Side-chain substitutions in a minibinder against a bacterial GWxTD domain-containing protein

The target was a GWxTD domain-containing protein from bacteria.

Target sequence: MPLRLSMLALVLVLAQSAPARGQDDASSFTTELGRAAVEFENDAIQLVAAYYYSQENHDSRWLLIEAAVTTEERTTIHRDAFRVVTPDGVEIPLASHARFRSDVERVRGLVQNASPTRHNIGSYFRRWRQEPFRFFRLPGTGTIQDDFVVDSDRTVLGDLFFASPTDAWANGTYTLVVELEGLRALVPIELD

Starting binder sequence: MILILNVKDADEVSRFLNKFIGKEVDLYQKSSDSYEAEYYEDGEEKTIDVYKEDGLYVAKFLN

Predicted starting complex, target first:
Amino acid sequence: MPLRLSMLALVLVLAQSAPARGQDDASSFTTELGRAAVEFENDAIQLVAAYYYSQENHDSRWLLIEAAVTTEERTTIHRDAFRVVTPDGVEIPLASHARFRSDVERVRGLVQNASPTRHNIGSYFRRWRQEPFRFFRLPGTGTIQDDFVVDSDRTVLGDLFFASPTDAWANGTYTLVVELEGLRALVPIELD
Amino acid sequence: MILILNVKDADEVSRFLNKFIGKEVDLYQKSSDSYEAEYYEDGEEKTIDVYKEDGLYVAKFLN
């Protein structure tokens, strides 16, 4: 087969893989677990988010979301898969570790204030092996990793931090998005 | 300088380097057996290569 025909087949495969998952990730896969806890689950991915502190008491700069994720098939998920979409449609990526570290005393205060409102989001998963996110680590407390592996036997969970570009978090419906090739999960985050 | 650390995991390496250097040290995992530690001294970024070999962690100071 000439090389030109191979390029055409590659284009067709890419076109077929992009749109199919986006249309099925809405309310039909979402379950409210509590006032500030929500689950997205389909055959491929399970995502739980809890935001009891942040619902009414979020810092003007930092949004804290407790999240847990697992997948049916072994998947490597990079930090770039995570973002929050504002009510106005602005996409805010997961903060870099460098950004987190530059403001660590403020973030430490936020985490302390949120401590009484922690939710046991691991309890919604059947997997017994639970490992922490390593996207954000205080100095001397462990390794930092930009990705993690999940599968049918393990859940990765912990704190996600997003930094507002305007030092404000308007009230409204946000969307936490976990997205990579072939996988997409969306949960609503209601900030009051 | 090269340090050889007989510790149980890379989290212990992170704790040791932070105490040994006396500064805030970030330890990034690059692969299953390789890591990079970073800290600042006099406004200059310093780097330490860390490699796991035969159950030991070898920390090589590059600057």

All structures and binding outcomes here were predicted from computed models of the binder with its target, and none was measured.

1. The substitution was Y28S, and the binder's predicted hold on the target became far looser. In the parent, the best design so far, Y28 on strand 2 lay against target H97 and I144. With serine there, the binder could not be placed on the target with confidence. A likely reason was that serine is too small to cover the surface an aromatic ring covers. The starting design remained the parent.

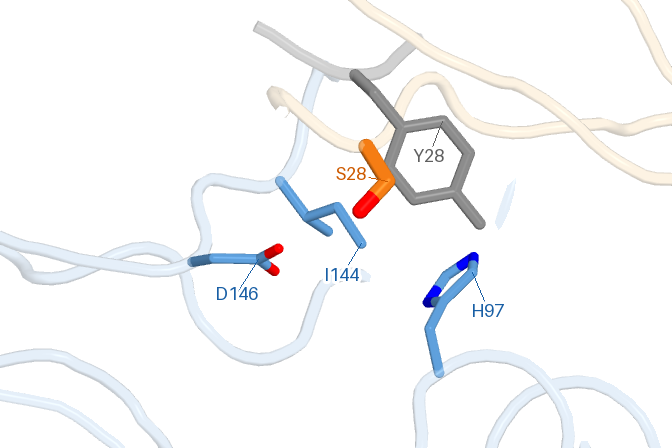
Y28S near target H97, I144 and D146, with the old side chain in gray, the new one in orange and target residues in blue. Here and below, any dashes link polar atoms that lie close in one sampled model; the text counts only contacts that most of the models share.

2. The binder was modified through E24V+D26E, and its predicted affinity fell steeply. Binder E24, in a loop, and D26, on strand 2, had each formed a salt bridge with target R101, while touching target P139 and I144, respectively. Valine removed the charge at 24, and glutamate lengthened the acid at 26. No reliable complex emerged, and the blame could not be divided between the substitutions. Neither was kept.

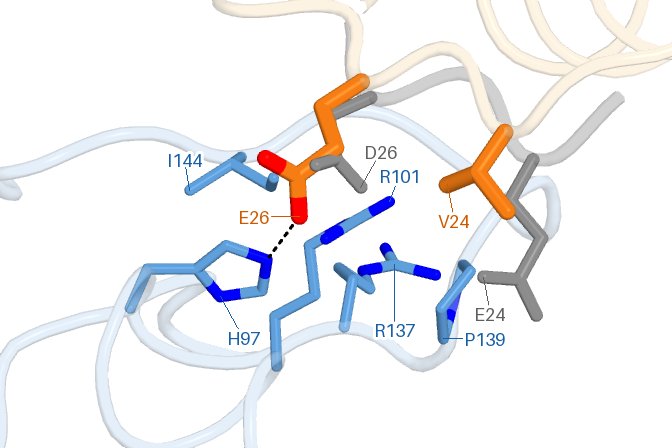
E24V+D26E, shown with target H97, R101, R137, P139 and I144.

3. Y35S had essentially no effect on predicted binding. The tyrosine, on binder strand 3, had rested against target T143, whereas serine made no consistent contact with the target. This ring therefore appeared dispensable, unlike the one at 28: the same chemical change had very different costs at different sites. The parent stayed as it was.

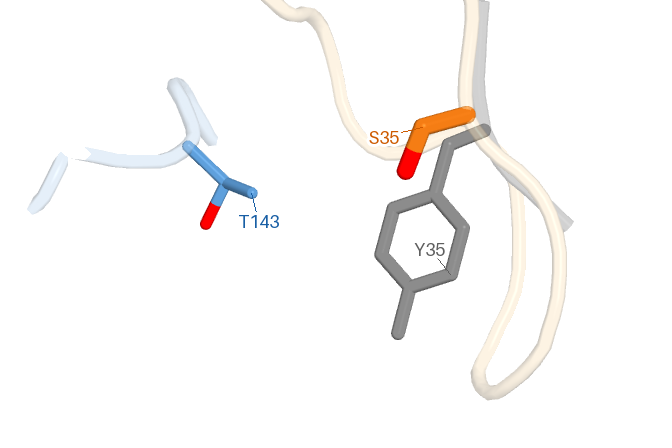
Y35S, shown with target T143.

4. With N18E, the modelled hold on the target was looser. Binder N18, on helix 1, had sat against target G140, and glutamate formed a hydrogen bond to that residue's backbone. Elsewhere, however, binder S14 lost its packing against target G142, and binder D26 its packing against target I144. The new bond apparently did not make up for a poorer fit, and N18 was retained.

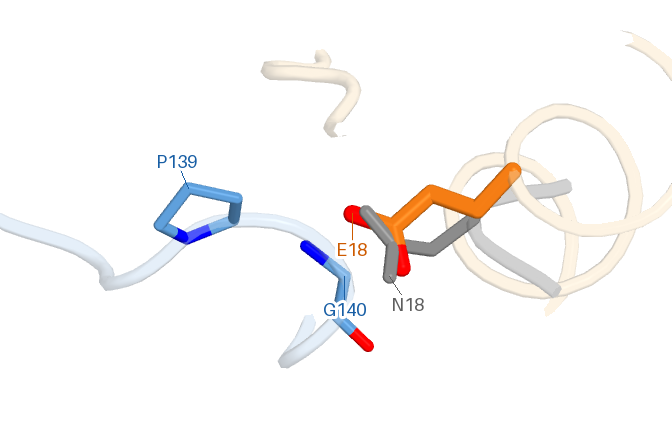
N18E beside target P139 and G140.

5. When the binder was altered by E24F, its computed affinity fell. Phenylalanine met target V104 and P139, and its backbone formed a hydrogen bond to target R101, but the salt bridge from position 24 was gone. Hydrogen bonds from binder V25 to target G140 and from binder Q29 to target Q145 also disappeared. Nonpolar contact seemed a poor exchange for these polar interactions, and the substitution was dropped.

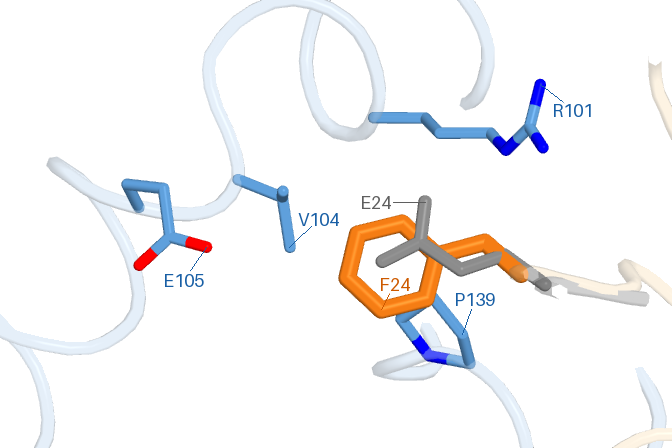
E24F among target R101, V104, E105 and P139.

6. D26L+Q29Y was roughly neutral for predicted binding. Leucine at 26 gave up the salt bridge but still touched target R101 and I144, and reached P139 as well. Tyrosine at 29, also on strand 2, kept the backbone hydrogen bond with target I144 and the packing against Q145, but lost the hydrogen bond to Q145. Charges changed partners too: binder E24 left target R101 for R108, while binder E38 and E45 paired with R101. Gains and losses may have cancelled, and the parent was unchanged.

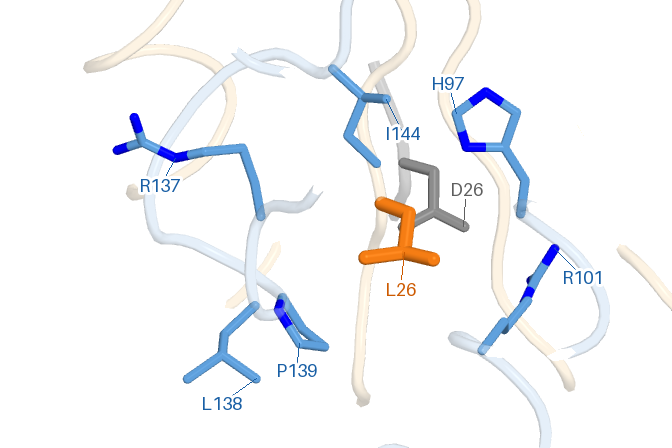
D26L, shown with target residues including R101, P139 and I144.

7. The substitution was E24I, and the predicted grip on the target loosened. Isoleucine could not reproduce the glutamate's salt bridge with target R101, and the modelled complex was too uncertain for new contacts to be read. Together with E24F, this suggested that the loop position suited an acid better than a hydrophobic side chain. The starting design was still the parent.

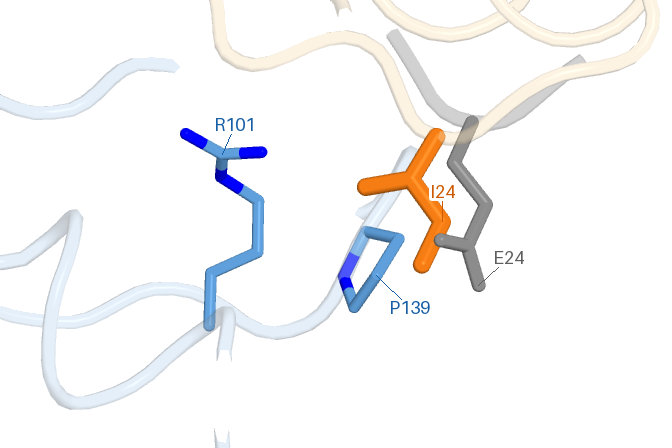
E24I beside target R101 and P139.

8. The binder was modified through R15T+E24D, and its predicted affinity rose. On helix 1, R15 had only grazed target G140 and T141, whereas threonine formed a hydrogen bond to the G140 backbone. Aspartate at 24 stayed against target R101 and P139, bonded to R101 through its own backbone, and made its salt bridge with target R108 instead. Either the new helix contact or the shorter acid could have helped, since neither was tested alone. This design became the parent.

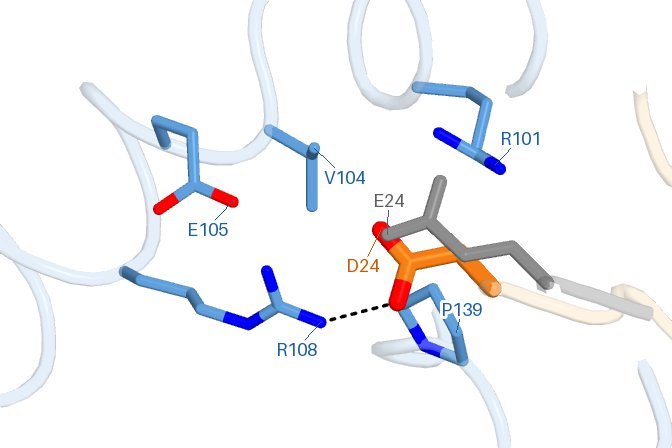
E24D among target R101, V104, E105, R108 and P139.

9. Q29F was favorable for predicted binding. Phenylalanine preserved the backbone hydrogen bond with target I144 and still lay against target Q145, although the glutamine's hydrogen bond to Q145 was lost. The contacts alone did not explain the gain, but a flat ring may have covered Q145 better than a flexible amide did. Q29F was carried forward alongside R15T+E24D.

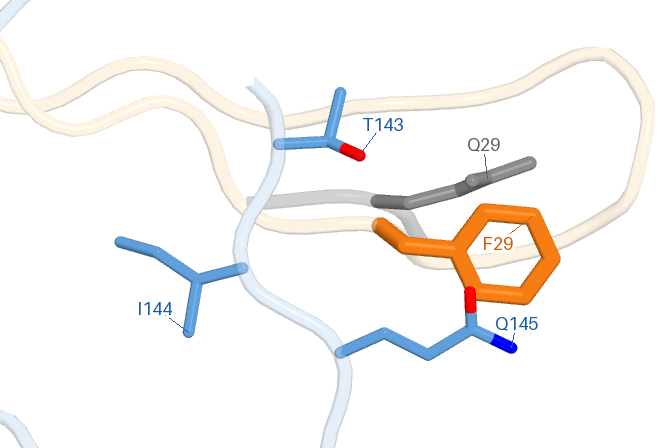
Q29F alongside target T143, I144 and Q145.

10. With T15I+D26L, the modelled hold was neither appreciably tighter nor looser. Isoleucine, lacking a hydroxyl, lost the hydrogen bond to target G140 and scarcely reached that residue. Leucine again exchanged the salt bridge with target R101 for added contact with target P139. A loss at 15 might have masked a gain at 26, or both might have mattered little. Neither substitution was adopted.

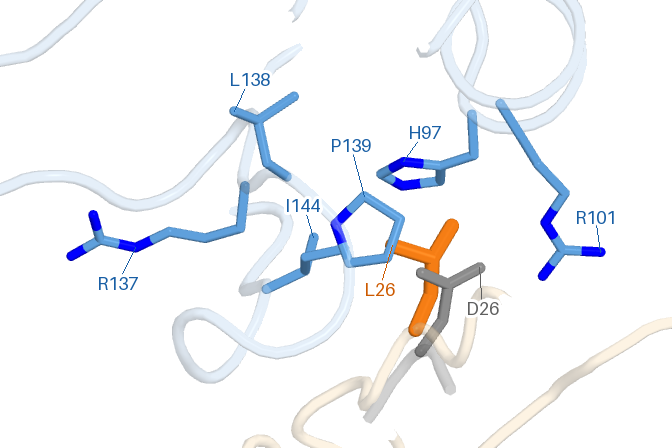
D26L, shown with target H97, R101, R137, L138, P139 and I144.

11. When the binder was altered by Y28T, its expected affinity fell sharply. The parent's ring had leaned on target H97 and I144, and without it no dependable binding arrangement was found. Threonine, like serine in design 1, offered a hydroxyl on a short side chain, so the size and reach of the ring were probably what mattered. Y28 stayed.

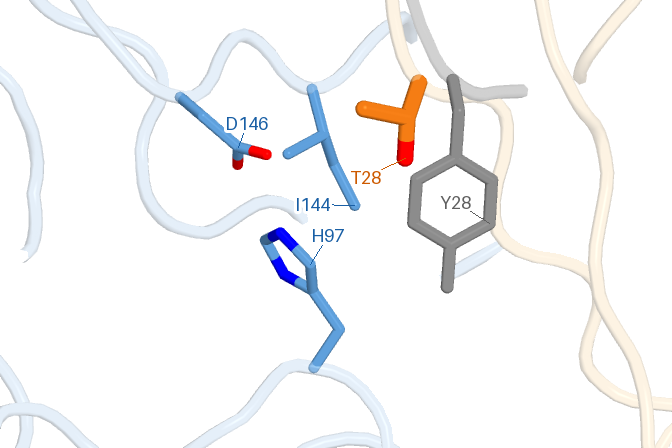
Y28T near target H97, I144 and D146.

12. D26W was strongly favorable for predicted binding. Aspartate had touched target R101 and I144, whereas tryptophan spread across F100, R101 and V104 in the target's helix and P139 and I144 in its loop. The salt bridge was lost, but binder Y28 and Y40, the latter on strand 3, gained hydrogen bonds to R101. The broad indole ring plausibly filled a largely nonpolar space while the tyrosines supplied polar partners for the arginine. W26 joined the parent.

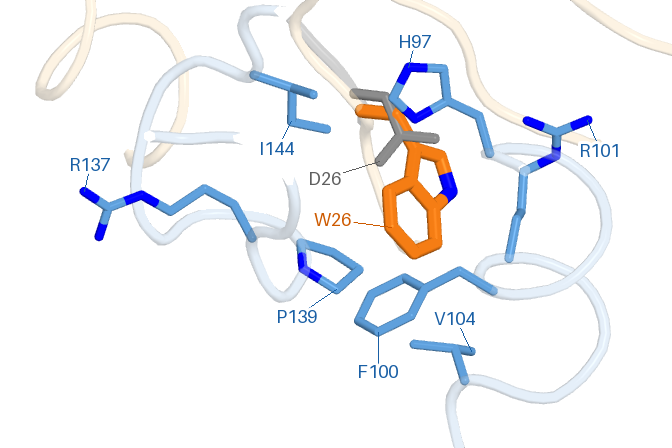
D26W with target residues including F100, R101, V104, P139 and I144.

13. The substitutions were S14H+N18L, both on helix 1, and the predicted hold became much looser. Histidine still touched target G140 but lost the serine's packing and hydrogen bond at G142. Leucine kept only G140, where N18 in this parent also reached target P139. Binder D11 lost its contacts with target R134, G142 and T143, although binder E38 and E45 gained contacts with target R101. Added bulk may have displaced the helix from the target loop, but neither substitution was isolated. Both were discarded.

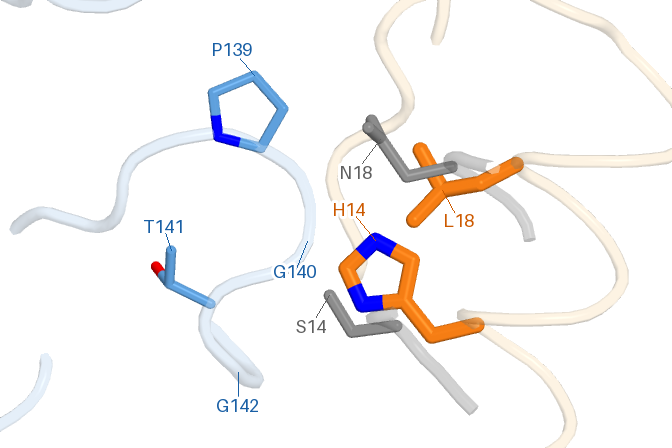
S14H+N18L beside target P139, G140, T141 and G142.

14. The binder was modified through D24V+W26Y, and its computed affinity dropped a long way. Binder D24 had touched target P139 and paired with R108, despite lying near the like charge of E105. Valine removed that pairing, while tyrosine offered a smaller ring to the surface that W26 had covered. The binder's placement was too uncertain to show which loss mattered more. The parent kept D24 and W26.

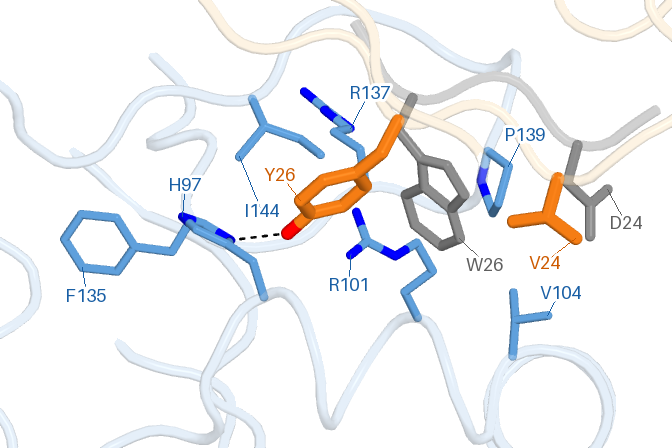
D24V+W26Y with target residues including R101, V104, P139 and I144.

15. D11L was unfavorable for predicted binding. From helix 1, the aspartate had formed a salt bridge with target R134, rested against G142 and made a hydrogen bond to the T143 backbone. Leucine touched only target T141. Because it is broadly similar in shape but has no carboxylate, the result pointed to a need for charge and hydrogen bonding here. D11 was retained.

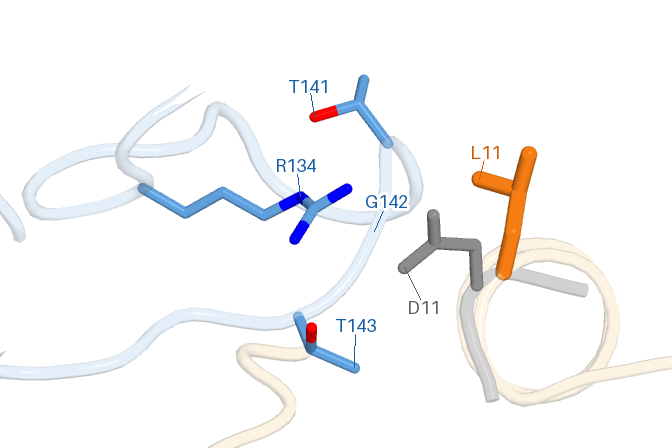
D11L among target R134, T141, G142 and T143.

16. With S14L+D24W, the modelled grip was far looser. Leucine stayed against target G140 and G142 but could not make the serine's hydrogen bond. Tryptophan lay against target R108 and P139 without a salt bridge. Binder D11, T15 and N18 also lost contacts with target G142, G140 and P139, respectively, while binder E38 and E45 engaged target R101. The resemblance to design 13 suggested that a larger residue at 14 unseated the helix, though D24W may also have contributed. The parent was unchanged.

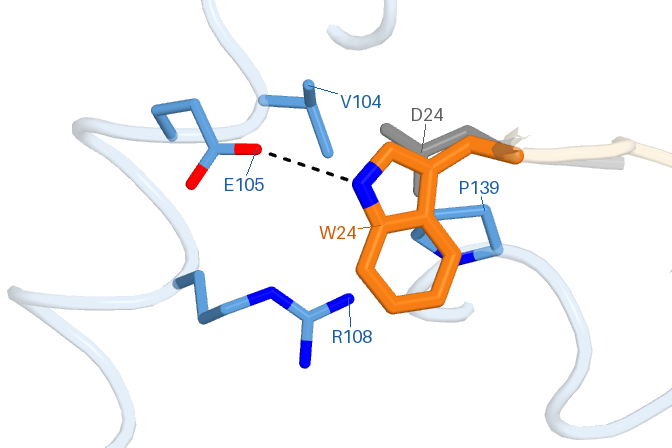
D24W near target V104, E105, R108 and P139.

17. When the binder was altered by L27Q+Y35Q, its predicted affinity held about steady. Glutamine at 27, on strand 2, kept the packing against target T143 and the backbone hydrogen bond with I144, and added a hydrogen bond to T143. Glutamine at 35 only brushed T143. The tolerance seemed reasonable, since backbone pairing does not require leucine and Y35 had already appeared dispensable. The pair was not adopted.

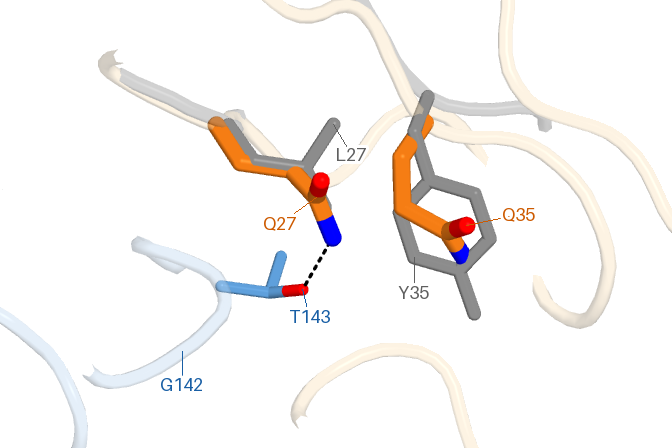
L27Q+Y35Q beside target G142 and T143.

The best design overall was design 12, which carried R15T+E24D+D26W+Q29F. It was predicted to bind far better than the starting binder, and its interface was modelled with confidence.

Final binder sequence: MILILNVKDADEVSTFLNKFIGKDVWLYFKSSDSYEAEYYEDGEEKTIDVYKEDGLYVAKFLN

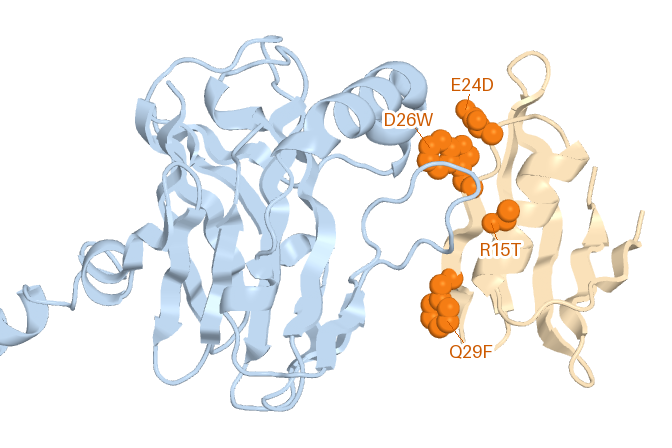
The whole final complex, with the target in pale blue, the binder in pale orange and the side chains of R15T+E24D+D26W+Q29F as orange spheres.

The predictions favored a binder whose strand 2 paired with the backbone of target I144, through positions 27 and 29, and presented aromatic side chains. Tryptophan at 26 gave the largest gain, spanning target F100, R101, V104, P139 and I144. Tyrosine at 28 covered target H97 and I144 and, with binder Y40, formed hydrogen bonds to R101. Phenylalanine at 29 was preferred to glutamine against target Q145. The side chains at binder 27 and 35 tolerated the replacements tried.

Around this strand, the predictions favored short polar residues. On helix 1 these were aspartate at 11 for target R134, serine at 14 for the backbone of target G142, and asparagine at 18 against target P139 and G140. Threonine at 15, bonded to the backbone of target G140, and aspartate at loop position 24, paired with target R108, were favored as a pair.

The models argued against small side chains at binder 28, hydrophobic replacements for the acids at 11 and 24, and glutamate at 18. Bulk at 14 also looked risky, although it was tested only alongside other substitutions. Overall, predicted binding was best with large rings on strand 2, acids facing target R108 and R134, and compact hydrogen-bonding side chains along the target's glycine-rich loop.